The target was a glucosamine/galactosamine-6-phosphate isomerase domain-containing protein from Spirochaetota.

Target sequence: MSLTLFRFTDEASWIEAGLDIFRGLFRQAPDRKNVERRGGALHIALSGGSTPIALYKAMAADSACSELSNGLDLHFWVGDEREVPAESSERNGKMIQDMLGGGCRWEKRPILHLWPEGDREKACVLYAEELRRAMGDRPVFELVLLGMGQDGHTAGLFTIDDIERGREGEHCLSTDAPSEPRNRMTMSAQLLRNGRTHLVLLKGGGKNAMLEALLAGSVRLPIREVLNGDSRIFQLC

Starting minibinder: MDDDLEVIYNILKHEISGDNRERVEEIYRKIKEAIEAFGGEVIIIPVVKDGENYLEIYFPETKNSFRFYFK

Modelled complex:
Amino acid sequence: MSLTLFRFTDEASWIEAGLDIFRGLFRQAPDRKNVERRGGALHIALSGGSTPIALYKAMAADSACSELSNGLDLHFWVGDEREVPAESSERNGKMIQDMLGGGCRWEKRPILHLWPEGDREKACVLYAEELRRAMGDRPVFELVLLGMGQDGHTAGLFTIDDIERGREGEHCLSTDAPSEPRNRMTMSAQLLRNGRTHLVLLKGGGKNAMLEALLAGSVRLPIREVLNGDSRIFQLC
Amino acid sequence: MDDDLEVIYNILKHEISGDNRERVEEIYRKIKEAIEAFGGEVIIIPVVKDGENYLEIYFPETKNSFRFYFK
């Protein structure tokens, strides 16, 4: 199990390193055989929040990403969502649509899979059906992009109970955050963990003690239960 | 191929000015050797700001630190 921390002092370098993760993934995808890459389809789970906005903007304008993606059937998914109107500033799907949909300057646009608006229980059922339709009964993302909260949570997974509920075949869950907006929908821990590689984006040094504990394995955190043996943290300090 | 080493190589390629491939390869080789020799957990710290252009490799278990200047 490998988790490597990259600590950047410069935002441009941090963004460029993030872009290189996507560029490398797009470049290698046509040459790889795996059970989840059917017909050239490449599936990536994205995080919301403010931390990845600069990276999404840069990616949407990146000529290398545009050129490399022309040979792919590229699908972006959203790891978790808030039960708020689709046009709310707190909606992850709105930000992702703005940055990688309307703001995308690529020649071939990616397919964006946004959570349905409305009742969170119904949204979970519909999103799980869309996952199965696109990737079959055992979806596997080539990359899972994550954030980390002050409490070590990721996506909409705040407690060990949230981790345990998603172990067997259930792709999407409704969960309760400790702060507003409280009503969440999330990919399950099992679904996120099954990704082939994981990238955690962090901004600021306020989480350094948590990061050291995570790397040492001295505490059990929700994010630790989602990461696998091919995980990296890109921290901007 | 180690994906962490690829991230390091790309950082060096972006930060070392011009088409100085020999310089990139030289520094990359030294970093790779250090990582392989120590093993275990490592923290990679690219420092790019006024007059401080280096990549630091920190091994928290032994508290060893090495700096590889881009210049």

All structures and binding effects described here were predicted by computer and should not be taken as experimental results.

When E41W was put into the binder, predicted affinity fell. Glu41, in a binder loop, had rested against the target's Leu215, and tryptophan kept that contact while also reaching target Glu212. The added contact did not explain the loss, and the starting sequence remained the working design.

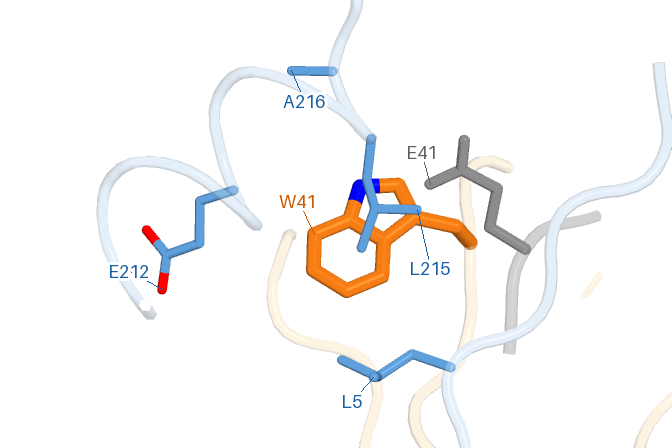
E41W near target Glu212 and Leu215, with the old side chain gray, the new one orange and target residues blue. Only one of the repeated predictions is pictured each time, with dashes for its possible hydrogen bonds; some don't hold up in repeat predictions, and the text doesn't count them.

H14L/V48Y, compared with the working design, produced far looser predicted binding. His14, on the binder's first helix, had hydrogen-bonded to target Glu16 and Asp20, which leucine's side chain cannot do. Val48, on its first strand, had made a backbone hydrogen bond to target Thr9. The variant could not be placed reliably, and either edit might have been responsible.

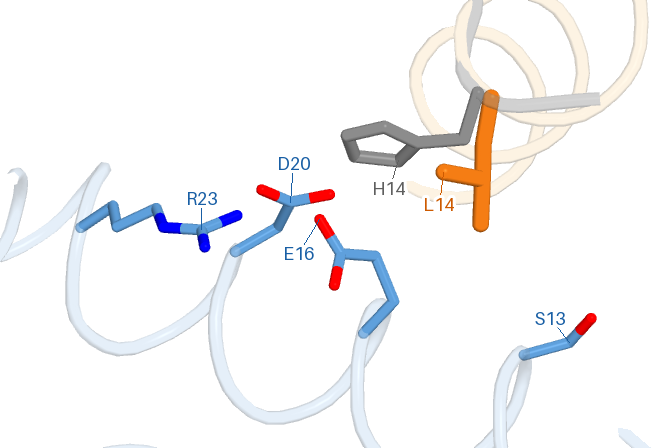
H14L near target Glu16 and Asp20, with the variant laid onto the earlier pose.

As for V7A, the binder was predicted to hold the target much more loosely and had no dependable docking position. Val7, on the helix, had nestled against target Phe6 and Phe234. Alanine was probably too small to cover these aromatic rings, suggesting that the patch needed hydrophobic bulk.

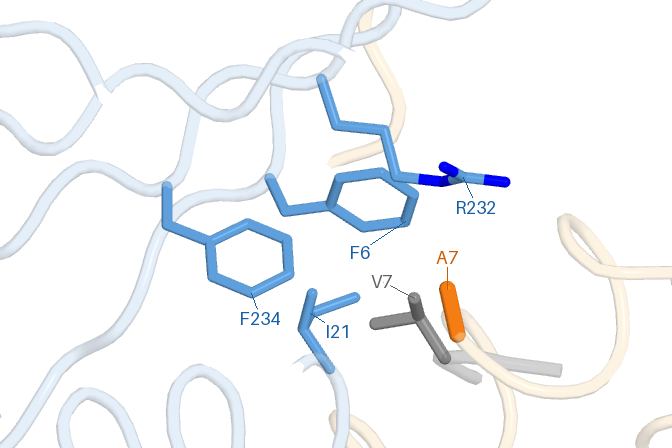
V7A beside target Phe6 and Phe234.

D4M/H14Y seemed to hurt modelled binding badly, leaving the complex uncertain. The binder's Asp4, early in the helix, had made a hydrogen bond to target Thr4 and a salt bridge to target Arg232. Uncharged methionine could not supply that bridge, but His14 had also been replaced, so the costs could not be separated.

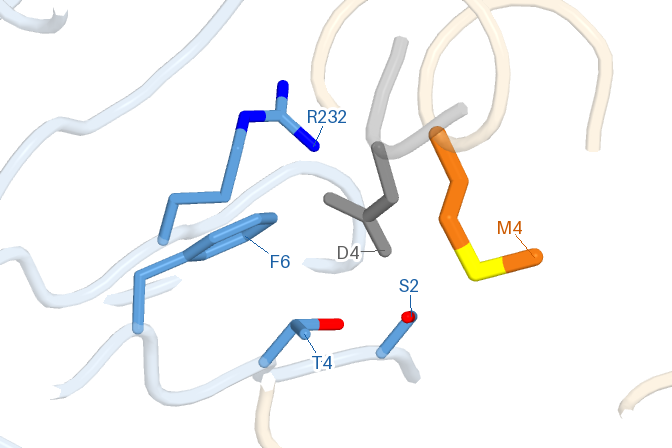
D4M near target Thr4 and Arg232, with the variant laid onto the earlier pose.

In terms of predicted binding, H14F/I44T was a large step backward, with no trustworthy arrangement of the chains. The binder's Ile44 had paired its backbone with target Leu5 and Arg7, strand to strand, while its side chain lay on target Phe6. Threonine offered that ring less hydrophobic surface, and phenylalanine lacked His14's hydrogen-bonding groups. Either could have mattered.

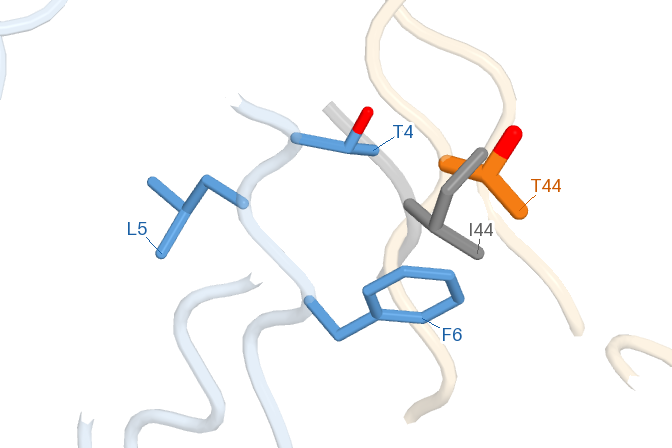
I44T near target Leu5 and Phe6, with the variant laid onto the earlier pose.

Once D3N/V42W was in place, the binder was expected to bind far more weakly, and its position became unclear. Its Asp3 had formed a salt bridge with target Arg232, despite lying near the like-charged target Asp230. Asparagine removed both attraction and repulsion, while tryptophan added bulk at a loop position that had only grazed target Thr4 and Leu5.

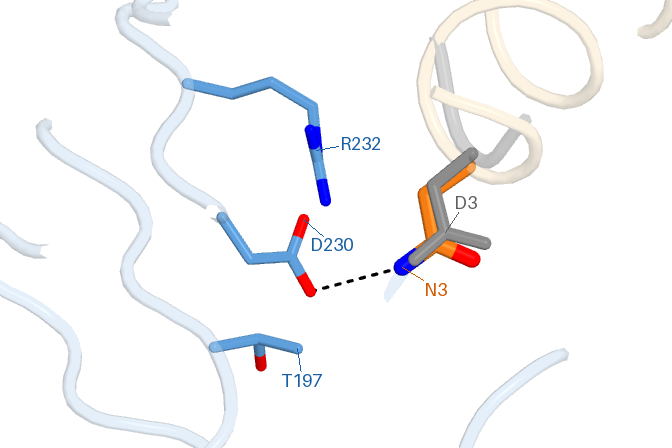
D3N near target Asp230 and Arg232.

Putting E15W/I43T into the binder lowered predicted affinity sharply and yielded no reliable complex. Glu15, on the helix, had hydrogen-bonded to target Ser13, and Ile43, on the strand, had leaned on target Leu5. The pair put a large ring at a polar contact and a polar group at a greasy one, both plausible liabilities.

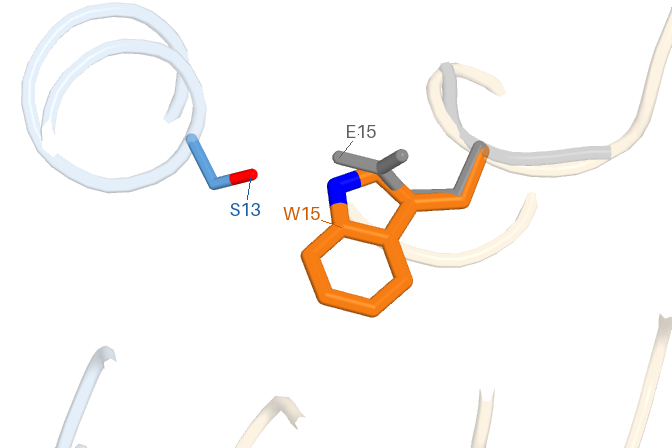
E15W beside target Ser13, with the variant laid onto the earlier pose.

E41D/P46L, set against the working design, produced much weaker computed binding without a settled binding mode. Aspartate shortened the binder side chain that had touched target Leu215, and leucine replaced the compact Pro46, which had sat against target Phe8. Leucine might have fitted poorly there, but it was not tested alone.

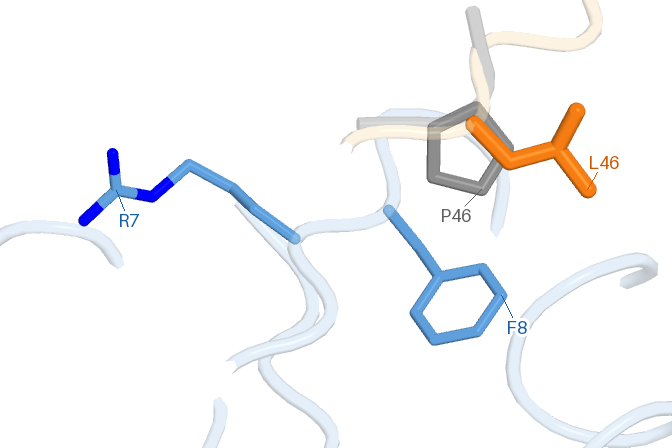
P46L near target Arg7 and Phe8, with the variant laid onto the earlier pose.

With E15H, the binder was predicted to grip the target more tightly. Histidine kept the hydrogen bond to target Ser13. Elsewhere, binder Val48 gained packing against target Asp10, and binder Glu41 eased away from target Leu215. Shedding a negative charge near the target's acidic Glu16 and Asp10 may have helped. This variant became the working design.

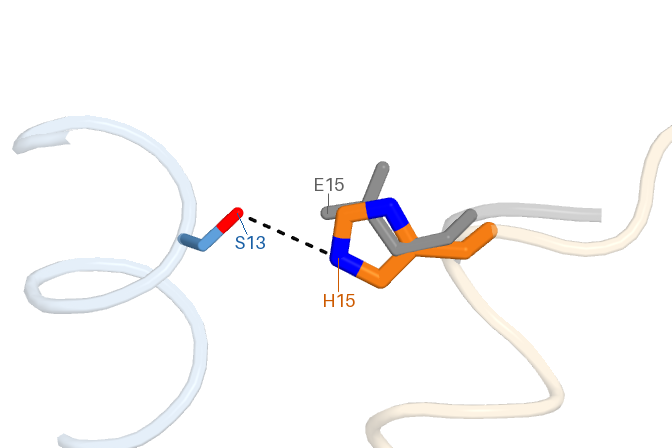
E15H beside target Ser13.

H14Y, on its own, appeared very harmful to modelled binding. The binder's His14 had packed against and hydrogen-bonded to target Glu16 and Asp20. Tyrosine lay against target Ser13 and Glu16 but made neither hydrogen bond, a possible cost in this sequence. The edit was not kept.

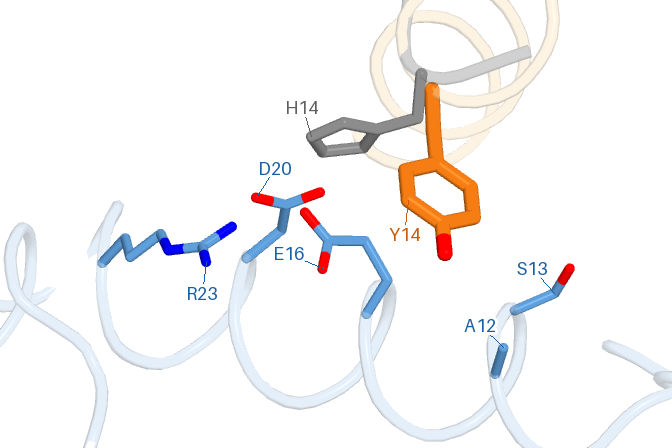
H14Y among target Ser13, Glu16 and Asp20.

For predicted binding, H14Y/E41Q was an improvement over the working design. Binder Tyr14 made the same contacts as in the previous variant, and Gln41, like the glutamate before it, only brushed target Leu215. E41Q was all that distinguished the two variants, yet the contacts did not explain the reversal. Removing another negative charge may have contributed, and His14's hydrogen bonds were evidently dispensable in this setting. Both edits were carried forward.

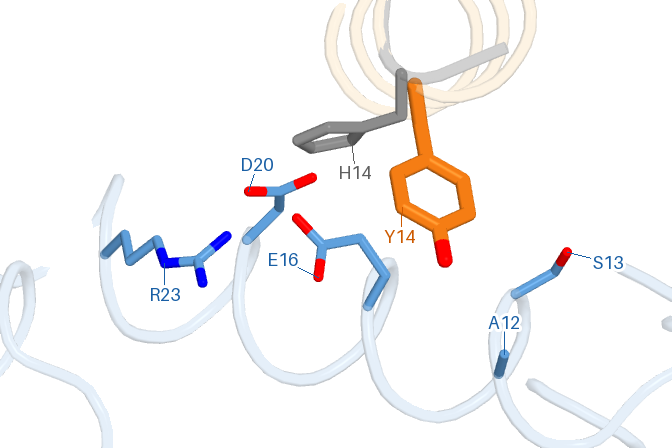
H14Y, from the H14Y/E41Q variant, near target Ser13, Glu16 and Asp20.

Once D4W/H15N was introduced, the binder was predicted to bind far more loosely and could not be positioned with confidence. Tryptophan gave up the charge that binder Asp4 had offered target Arg232, while asparagine altered the binder's hydrogen-bond partner for target Ser13. As with D4M, losing the salt bridge was a plausible cause, obscured by a second edit.

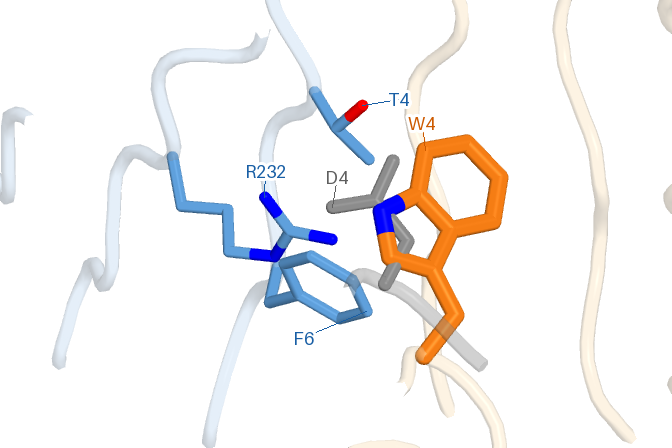
D4W near target Thr4 and Arg232.

When V47S/V48Q went into the binder, computed affinity dropped steeply and the docking was unresolved. On the binder's strand, Val47 had lightly touched target Thr9, while Val48 had bonded to it through the backbone and rested on target Asp10. Valine favors extended strands, so losing both together may have loosened this segment.

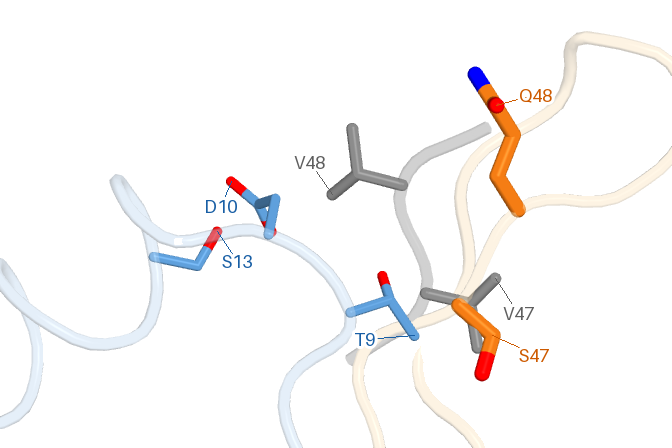
V47S/V48Q near target Thr9 and Asp10, with the variant laid onto the earlier pose.

I43R/P46F, relative to the working design, gave far looser predicted binding and no credible placement. Arginine brought a charge to the binder's hydrophobic contact with target Leu5. Phenylalanine may have crowded the spot where binder Pro46 had touched target Phe8 and made a backbone hydrogen bond to target Thr9.

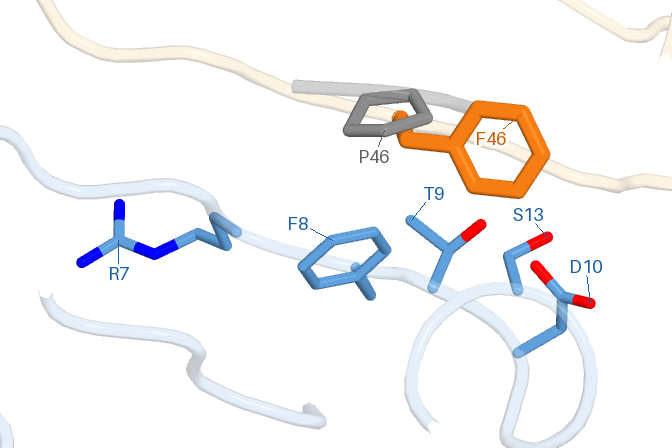
P46F near target Phe8 and Thr9, with the variant laid onto the earlier pose.

Regarding I11V/V48I, the binder was expected to hold the target much more weakly, in no well-defined orientation. Ile11, on its helix, had packed against target Phe6 and Phe8, and valine's shorter reach might have left a gap. Isoleucine, however, also enlarged the binder side chain beside target Asp10, so neither conservative edit could be singled out.

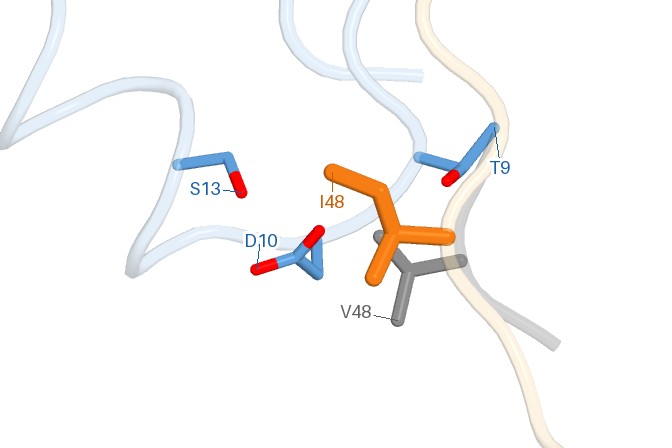
V48I near target Thr9 and Asp10.

E6L seemed to damage predicted binding severely. Glu6, on the binder's helix, had only skimmed target Gln28. Leucine made no consistent contact with the target, although binder Gln41 now settled against target Leu215. These small changes did not account for so large a loss.

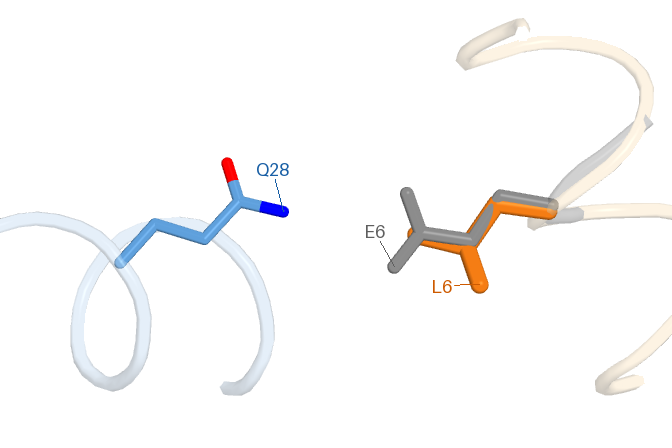
E6L near target Gln28.

In modelled binding, P46V/V48K was a step forward from the working design. Binder Val46 kept proline's contacts with target Phe8 and Thr9 and added backbone-to-backbone hydrogen bonds with target Arg7 and Thr9. Unlike proline, valine has a backbone NH to donate, and its compact, branched shape may have suited the strand better than leucine or phenylalanine had.

Binder Lys48 kept the backbone bond to target Thr9 and the packing on target Asp10, whose charge it could complement, though no salt bridge was seen. Binder Tyr14 lost its contact with target Ser13. The credit could not be divided between the edits, and both were kept.

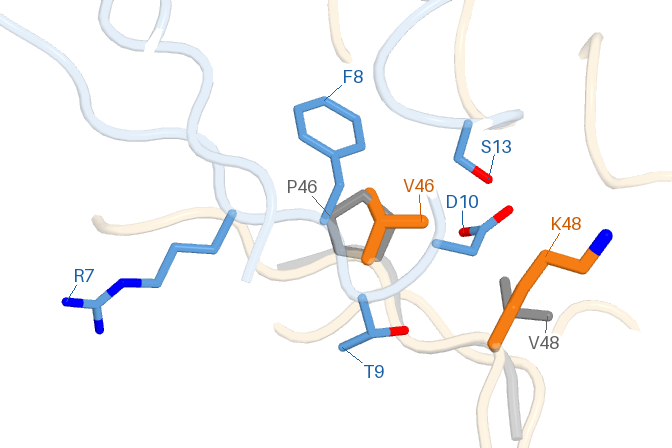
P46V/V48K alongside target Arg7, Phe8, Thr9 and Asp10.

That variant was the best overall. It carried H14Y/E15H/E41Q/P46V/V48K and was predicted to bind far better than the starting design, with a confidently modelled interface.

Final sequence: MDDDLEVIYNILKYHISGDNRERVEEIYRKIKEAIEAFGGQVIIIVVKKDGENYLEIYFPETKNSFRFYFK

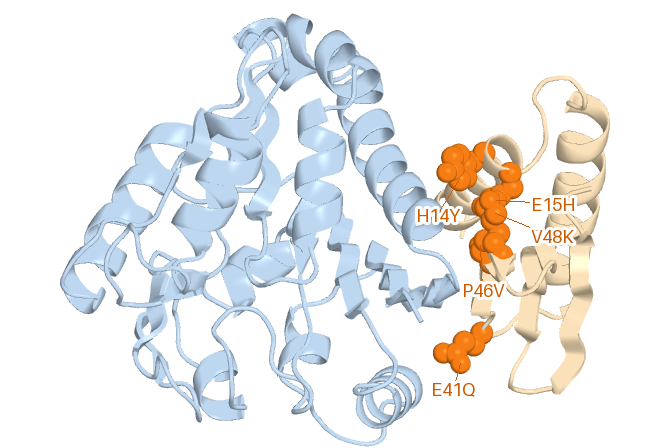
The final complex, with the target pale blue, the binder pale orange and the side chains that differ from the start as orange spheres.

Taken together, the predictions favored a binder that paired a strand with the target's Leu5 to Thr9 and covered the adjoining aromatic patch with a helix. Binder Ile44 and Val46 supplied the backbone pairing, with Ile43, Ile45 and Val47 packing alongside. Binder Val7, Ile8 and Ile11 provided branched hydrophobic side chains for the patch formed by target Phe6, Phe8 and Phe234.

Around this core, the favored design kept binder Asp3 and Asp4 facing target Arg232. Toward the target's more acidic side, it had Asn10 against Asp20, Tyr14 against Glu16, His15 hydrogen-bonding to Ser13 and Lys48 beside Asp10. Tyrosine at binder position 14 was favored only together with glutamine at 41.

The clearest edits to avoid were shrinking binder Val7, replacing Glu6 with leucine and putting tryptophan at 41. On the weaker evidence of paired edits, the predictions also argued against removing either of those aspartates, making Ile43 or Ile44 polar, shortening Ile11 or placing a large side chain at 46.